Engineer: The target is a VOC domain-containing protein from Actinomycetes.

Target sequence: MATRIVQIAMNAQDEVALGSFWEQALGWESSSEGPGVVNLEPAGLPYPDPAALFVDVLRVPEPATGRTRVRVHLATASDGHRAELVARLKDLGATPADRRGPEDAPGTALADPEGNEFRVLEPRELYRDTGPMAAVVLDCADPRAMARFWGEATDWTVYEATDGHALLRSPEKVGPFLEFVRSAEAKTVKNRTHLDLRPYPGDDQAAEVDRLRTLGATDVDLGQGDAPWTVLADPEGNEFCVLTPG

Starting minibinder: MKNYRVEYVEVGGKRVPVYFWWSERRGPVPFIDYRVGDFTPDERRELEARARALFREFRAWLEAQ

Co-folded model of the target and the binder:
């Protein structure tokens, strides 16, 4: 029994503005199911679909604080595409992110209108067929351990697991990657972006949550109360949600 | 918008809308519209407690459908 990674959730003080920004960044469609949410999805795909991690932008009253640990990397098809995309995103409110990872960190680092760091990557064969979201990237202390946890927690396949880097992708071998990059920086605040897991139709959500606990996930109370989703943290404290099956 | 409800909660002299709705992605969701004003920590705790009680009523209503 294993679950799917179906989407990410981005917290924002202004979900409309941030949703509009990421709609343009991804070239996707936006809609709103209700107050305080903007839903982003690629045209022509049903939800969920292994070819994409869909995006919800959720209004919260608090501003972003601390360093961005969970971030999006955007894929590009050519140097011209990358230059055009970077210029367009700056016109839409992106700012240069002056923080650098390792000296040879790929791509152009930017911050979105809420201050969250993301990158626009140079064209790379690895990301040729991911769609516009190349990866969701997490800083962590132990990429090998993170690959084991997430590879056992989900049906995603481990492509790479080294001391410095780990790489996972859906079992269908489509869509974006989940990447872990070793960092000395400890997690000190709640992540503004988190993964959402959805058990397969017919699976038991409570049983999946119990299984995740045996793998090392821990319970998190963010005030969700009687909500139908469960909030957990991975072994390095990254928050994630387990939604209802479907 | 199906299975939608708004309740107003008075706290700190302000009439605060609290929304309850059904998300295709998340199921039933409560949402407090804090933009109507500034609130002290005690006022926020009161809002959150009252919103939780109303959300339980909304969920019970949904289940009775």
């Amino acid at each position: 029994m294993a679950t799917r990674i179906v989407q990410i959730a981005m917290n924002a003080q202004d979900e409309v503005a941030l949703g509009s920004f990421w709609e343009q960044a991804l070239g996707w469609e936006s809609s709103s199911e209700g107050p305080g949410v903007v839903n982003l999805e690629p045209a022509g795909l049903p939800y969920p679909d292994p070819a994409a991690l869909f995006v919800d932008v959720l209004r919260v009253p608090e501003p972003a604080t601390g360093r961005t640990r969970v971030r999006v990397h955007l894929a590009t098809a050519s140097d011209g595409h990358r230059a055009e995309l970077v210029a367009r995103l700056k016109d839409l409110g992106a700012t240069p992110a002056d923080r650098r990872g390792p000296e040879d960190a790929p791509g152009t680092a930017l911050a979105d209108p809420e201050g969250n760091e993301f990158r626009v990557l140079e064209p790379r064969e690895l990301y040729r067929d991911t769609g516009p979201m190349a990866a969701v990237v997490l800083d962590c202390a132990d990429p090998r351990a993170m690959a084991r946890f997430w590879g056992e927690a989900t049906d995603w396949t481990v492509y790479e697991a080294t001391d410095g880097h780990a790489l996972l992708r859906s079992p269908e071998k489509v869509g974006p990657f989940l990447e872990f990059v070793r960092s000395a920086e400890a997690k000190t605040v709640k992540n503004r972006t988190h993964l959402d897991l959805r058990p397969y139709p017919g699976d038991d959500q409570a049983a999946e949550v119990d299984r995740l606990r045996t793998l090392g996930a821990t319970d998190v109370d963010l005030g969700q109360g009687d909500a139908p989703w469960t909030v957990l943290a991975d072994p390095e404290g990254n928050e994630f949600c387990v939604l209802t099956p479907g | 918008m199906k299975n939608y409800r708004v309740e107003y909660v008075e706290v700190g002299g302000k009439r605060v809308p609290v929304y309850f709705w059904w998300s295709e992605r998340r199921g039933p969701v409560p949402f407090i519209d804090y933009r109507v004003g500034d609130f002290t920590p005690d006022e926020r705790r009161e809002l959150e407690a009252r919103a939780r009680a109303l959300f339980r009523e909304f969920r019970a209503w949904l289940e009775a459908q």

Analyst: All structures and substitution effects here are inferred from computer predictions rather than measured.

Engineer: What does R25→L/G27→W/R35→W do to the binder?

Analyst: R25 forms salt bridges with target E41 and D56, G27 grazes target P228, and R35 lies against the like-charged target R59. The variant is expected to be a much weaker binder, with no reliable placement. Losing the bridges may matter, but the substitutions can't be separated.

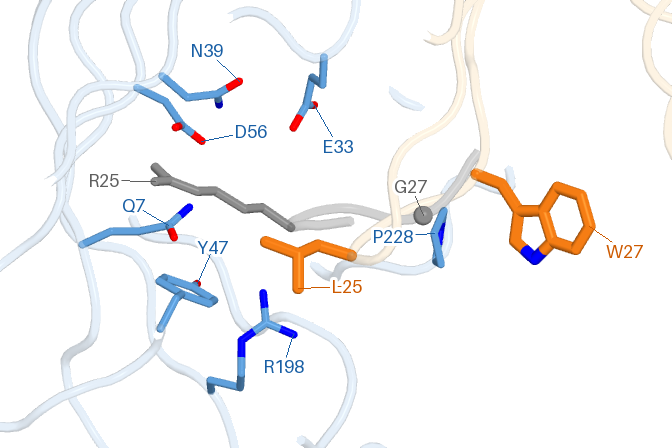
R25→L/G27→W near target D56, Y47 and P228, with old side chains gray, new ones orange and target residues blue. Throughout, dashed lines are the polar contacts of just the one model drawn; only those that persist from model to model count as bonds in the text.

Engineer: And P28→D/F55→T/R59→F?

Analyst: The binder's P28 rests on target P228, while its F55 and R59 contact target D226. A far weaker binder is predicted, and its position is uncertain. An aspartate near that acidic target loop could be unwelcome.

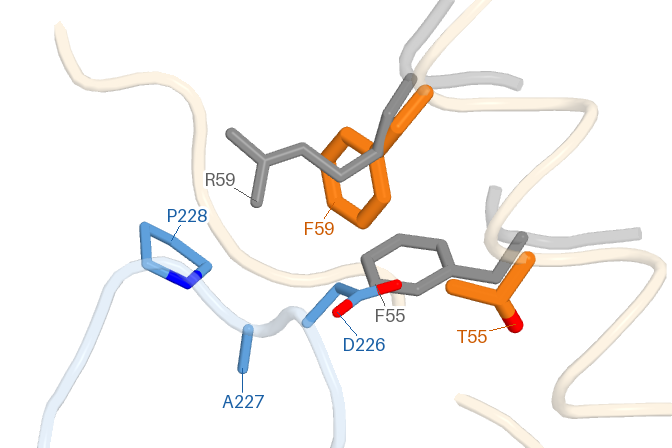
R59→F/F55→T laid onto the earlier pose, beside target D226, A227 and P228.

Engineer: What about R26→I alone?

Analyst: R26, in a binder loop, pairs with target D56 and D196 and leans on target W229. Isoleucine is expected to make a much weaker binder. No dependable structure emerges, but a short, branched hydrocarbon presumably leaves those aspartates without a polar partner.

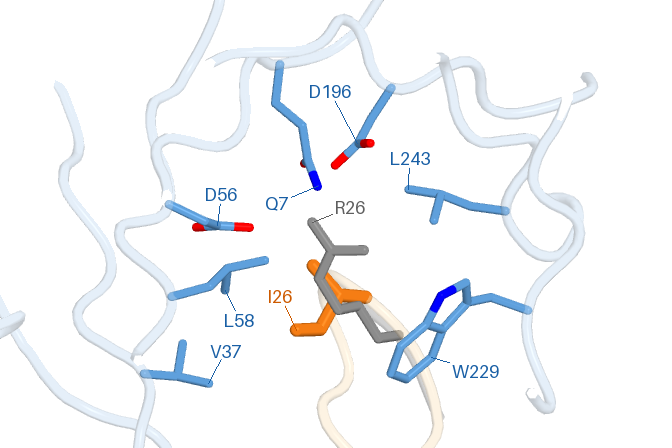
R26→I among target D56, D196 and W229.

Engineer: How does W21→V/R25→V/R26→H fare?

Analyst: W21 covers target E33, G34, P35 and V37, and both arginines reach target D56. This should be a far weaker binder, and the prediction doesn't settle on a pose. Shorter side chains probably sacrifice packing and charge pairing together.

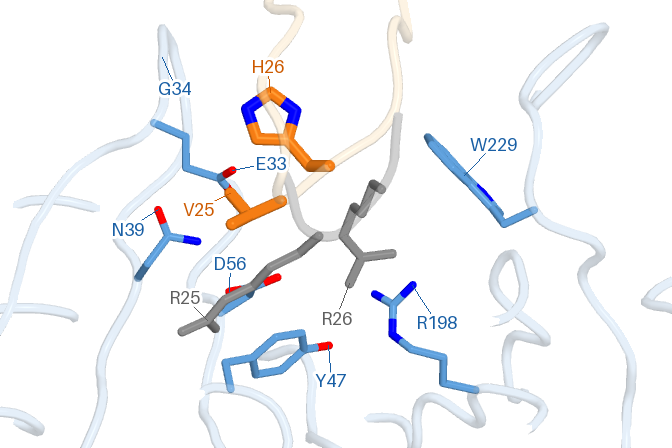
R25→V/R26→H superimposed on the earlier pose, with target Y47, D56 and W229.

Engineer: What happens with Y4→E/E24→V/Y34→I?

Analyst: Y4 and Y34 lie against target P35 and P61 respectively, and E24's backbone hydrogen-bonds to target E33. The expectation is a much weaker binder. Without a trustworthy pose, lost packing of rings against prolines is only a guess at the cause.

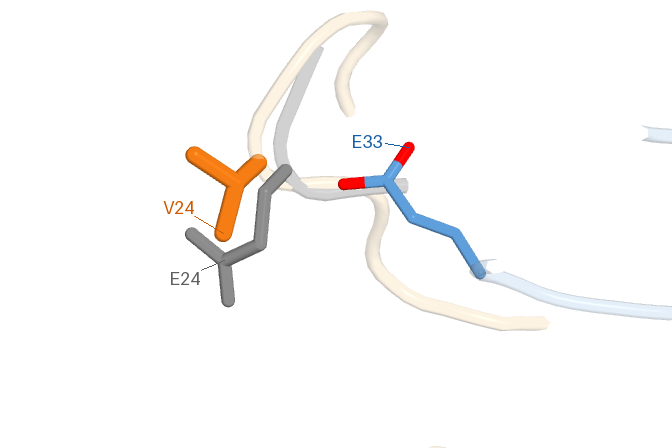
E24→V beside target E33.

Engineer: And F31→V?

Analyst: F31, on the binder's third strand, spans target P35, G36 and R59. The variant is expected to be a weaker binder. Valine keeps the first two but misses target R59, and binder S23 loses its hydrogen bond to target E33. The ring's reach seems useful.

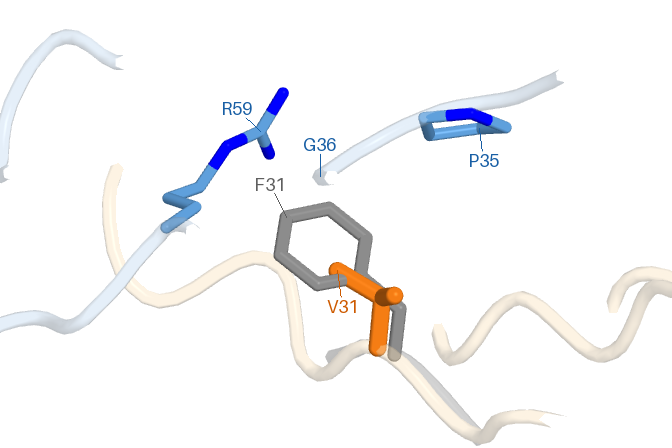
F31→V against target P35, G36 and R59.

Engineer: What does R26→Y give?

Analyst: It replaces the arginine that bridges to target D56 and D196 and touches target W229. A stronger binder is predicted, and it becomes the running best. Tyrosine hydrogen-bonds to target Q7 and D56 while packing against target D56, W229 and L243. A ring with a polar tip apparently suits this partly greasy, partly polar site, offering hydrogen bonds that isoleucine cannot.

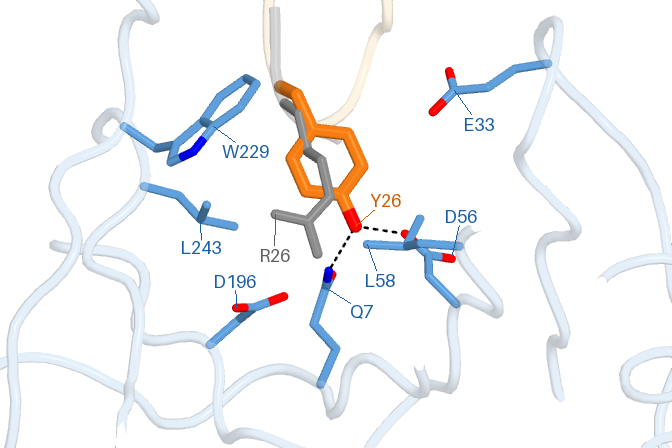
R26→Y among target Q7, D56, W229 and L243.

Engineer: With Y26 carried forward, what about Y4→I/G27→A/R35→K?

Analyst: Y4 touches target P35, and G27 brushes target P228. R35 now pairs with target E15 and hydrogen-bonds to the backbone of target Q13. This variant is expected to be a far weaker binder and can't be placed reliably. The loop may need glycine's flexibility, or lysine may fail to reproduce arginine's bonds.

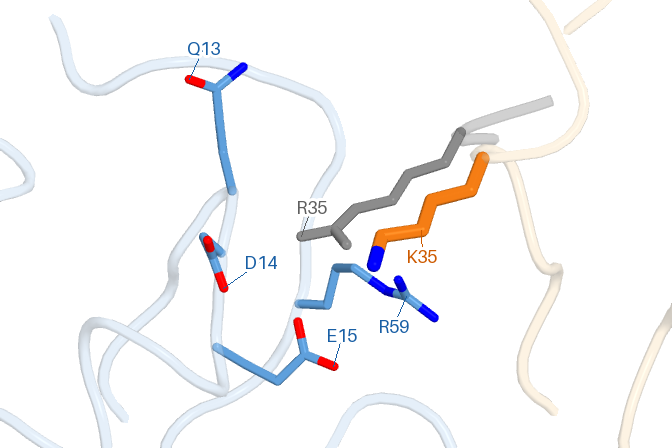
R35→K near target Q13, E15 and R59.

Engineer: And R44→W?

Analyst: From the binder's helix, R44 touches target P61 and forms a salt bridge with target E62. Tryptophan yields a weaker binder in the prediction. It finds no lasting contact, and new contacts elsewhere apparently don't make up for the lost charge pair.

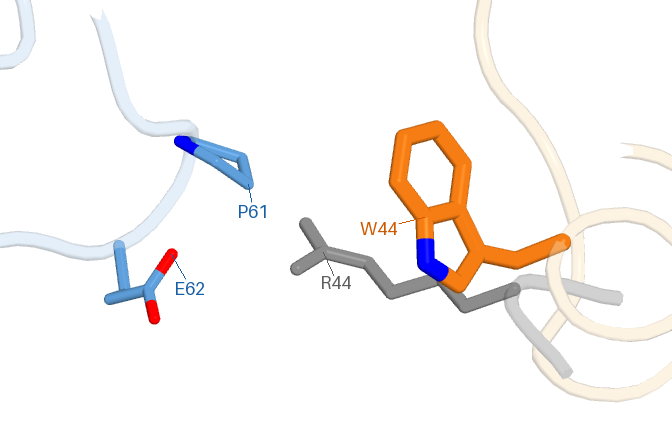
R44→W beside target P61 and E62.

Engineer: How about Y19→K/S23→T/R25→K?

Analyst: Y19 sits on target P35, S23 hydrogen-bonds to target E33, and R25 bridges target E41 and D56. A much weaker binder is expected. K19 and T23 keep their predecessors' partners, while K25 retains target D56 and gains target Q7 but loses target E41. Arginine's broad charged group may span the acids as lysine cannot, though that substitution isn't isolated.

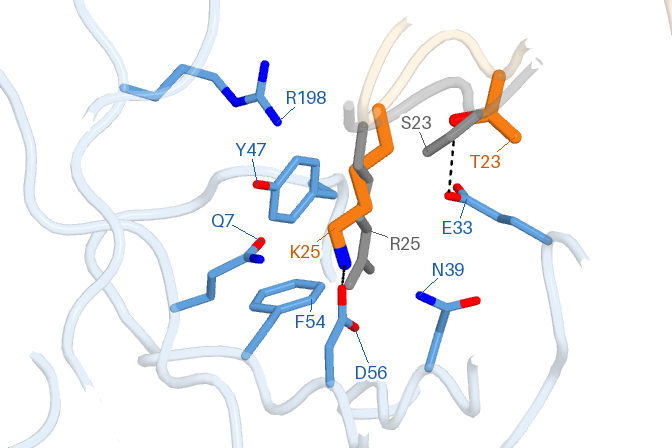
R25→K/S23→T with target Q7, E33, Y47 and D56.

Engineer: What comes of R25→K/G27→M/F31→W?

Analyst: R25 holds those same acids, G27 skims target P228, and F31 lies over target P35, G36 and R59. The result is predicted to be a far weaker binder, with no clear docking arrangement. Added bulk could compound the loss of arginine.

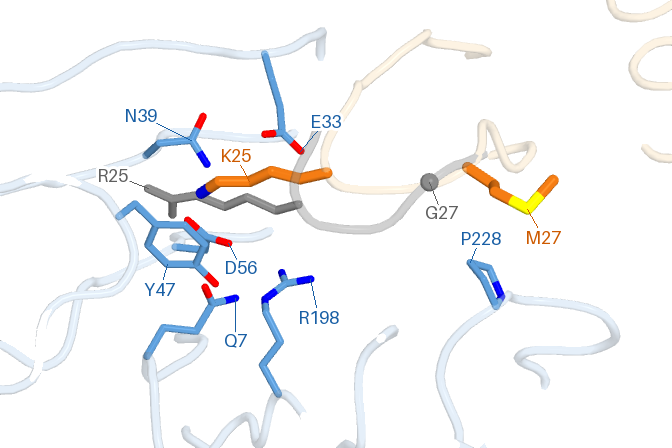
R25→K/G27→M near target Y47, D56 and P228.

Engineer: And P28→L?

Analyst: P28, on the third strand, rests against target P228. Predicted binding is essentially unchanged, so the running best keeps proline. Leucine hardly reaches target P228, but binder P30, R52 and F55 gain contacts along the same target loop, perhaps compensating.

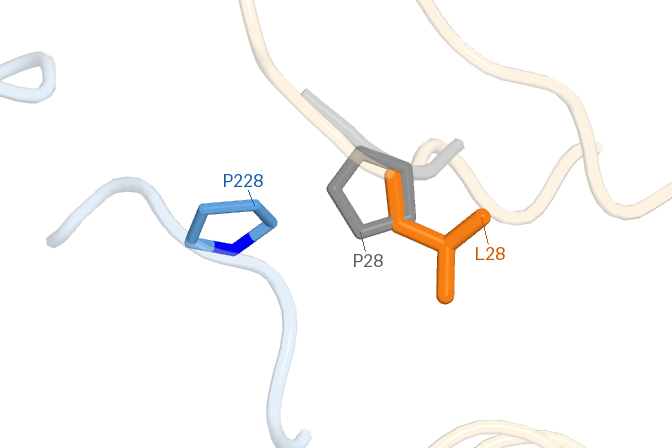
P28→L beside target P228.

Engineer: What does R25→E do on its own?

Analyst: Besides bridging target E41 and D56, R25 lies against target Y47. With glutamate, the design is expected to be a much weaker binder and has no convincing pose. Placing a negative charge beside those acids probably turns attraction into repulsion.

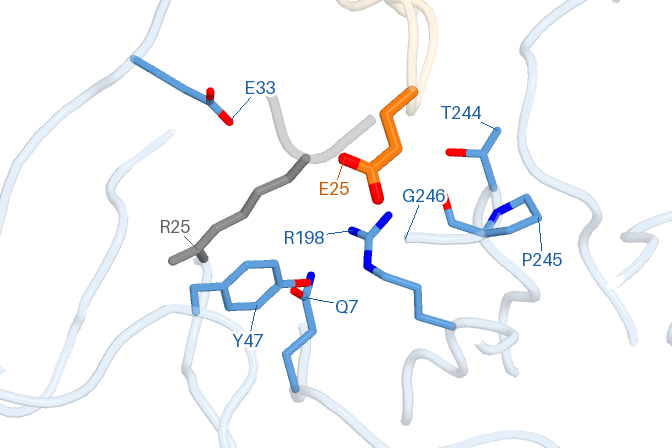
R25→E overlaid on the earlier pose, with target E33, Y47 and R198.

Engineer: How does Y4→L/W21→L/G27→V compare?

Analyst: Y4 and W21 share target P35, with W21 also covering its neighbors, and G27 just meets target P228. The prediction is a far weaker binder whose placement is unresolved. Leucine may be a poor substitute for a flat ring, or valine may strain the loop.

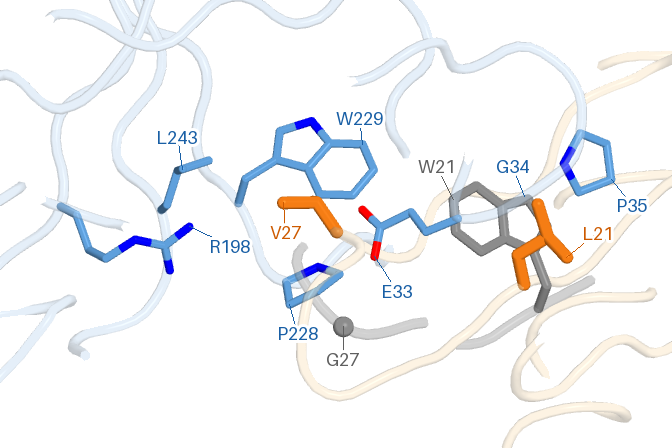
W21→L/G27→V laid onto the earlier pose, near target E33, P35 and P228.

Engineer: And Y26→R/Y34→F/R44→L?

Analyst: Y26 hydrogen-bonds to target Q7 and D56, Y34 touches target P61, and R44 pairs with target E62. This is expected to be a much weaker binder. R26 recovers its original salt bridges but lacks tyrosine's contacts with target Q7 and L243. F34 keeps its partner, and L44 has no steady one. The single substitutions suggest that positions 26 and 44 both contribute.

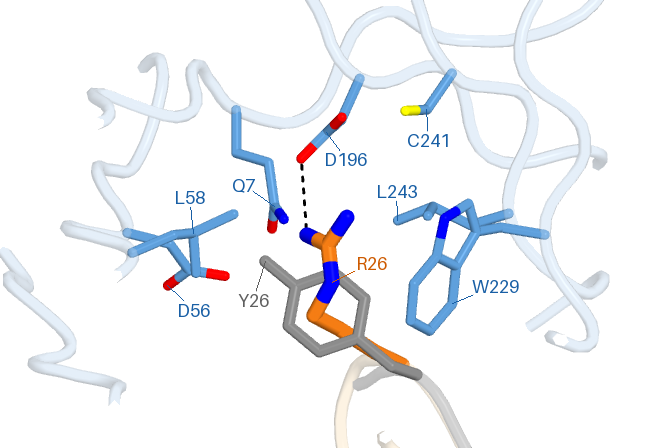
Y26→R among target Q7, D56, D196 and W229.

Engineer: What about Y26→K/D33→W/Y34→I?

Analyst: Y26 nestles against target D56, W229 and L243, D33 forms a salt bridge with target R59, and Y34 meets target P61. A far weaker binder is predicted, without a credible pose. Giving up both rings and a charge pair plausibly costs too much.

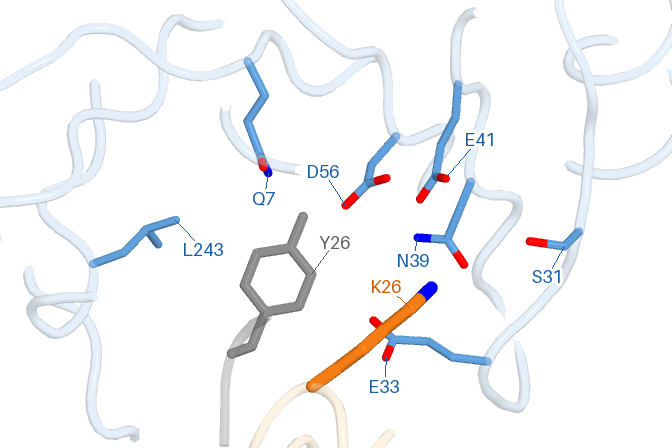
Y26→K superimposed on the earlier pose, with target Q7, D56 and L243.

Engineer: What happens with R5→K/V36→A/R59→I?

Analyst: Binder R5, on the first strand, and V36, in a loop, have no persistent target contacts. Binder R59, on the helix, hydrogen-bonds to the backbone of target D226. The variant is expected to be a stronger binder, so all three substitutions join the running best. I59 packs against target D226, while K5 and A36 remain without steady partners. These contacts don't clearly explain the gain, and no single substitution can be credited.

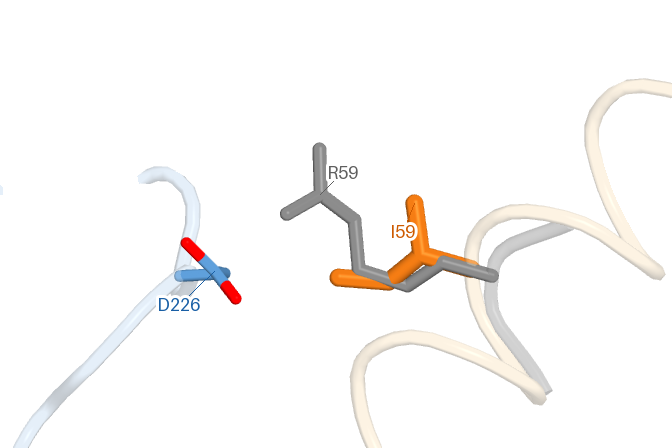
Binder R59→I beside target D226.

Engineer: And V29→T/T40→D/R44→E on that background?

Analyst: V29 leans on target W229, T40 has no regular partner, and R44 bridges to target E62. This one is predicted to be a weaker binder and isn't kept. T29 only grazes target W229, and neither new acid holds a target contact. Looser packing and the lost bridge are both plausible causes.

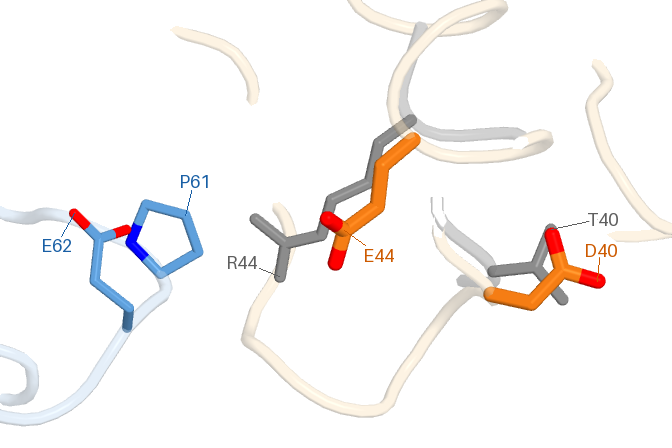
R44→E/T40→D near target P61 and E62.

Engineer: Which design comes out best overall?

Analyst: The one carrying R5→K/R26→Y/V36→A/R59→I. It is expected to be a much stronger binder than the starting design, and its interface is predicted with confidence.

Final sequence: MKNYKVEYVEVGGKRVPVYFWWSERYGPVPFIDYRAGDFTPDERRELEARARALFREFIAWLEAQ

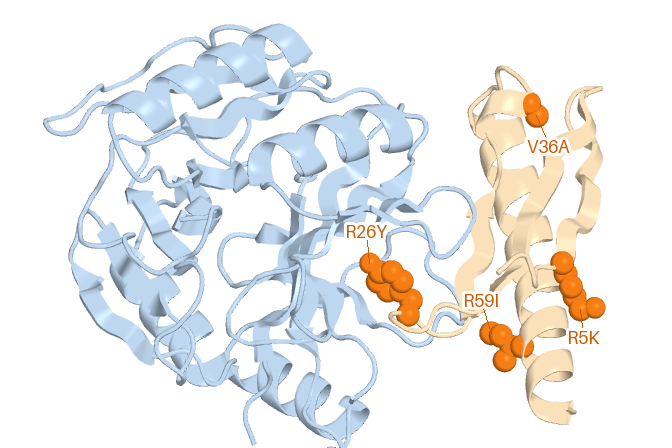
The whole final complex, with the target pale blue, the binder pale orange and the side chains of R5→K/R26→Y/V36→A/R59→I as orange spheres.

Engineer: So what does this target want from a binder?

Analyst: The predictions favor a loop with arginine at 25, reaching target E41 and D56, and tyrosine at 26, combining hydrogen bonds to target Q7 and D56 with packing against target W229 and L243. Around that loop, they favor phenylalanine at 31 across target P35, G36 and R59, and arginine at 44 opposite target E62.

With less certainty, since these positions change only in combination, they favor tryptophan at 21 over target P35, glycine at 27, valine at 29 against target W229, and isoleucine at 59 by target D226. Position 28 tolerates leucine. They argue against a negative charge at 25, isoleucine at 26, shrinking the ring at 31 to valine, and removing the positive charge at 44.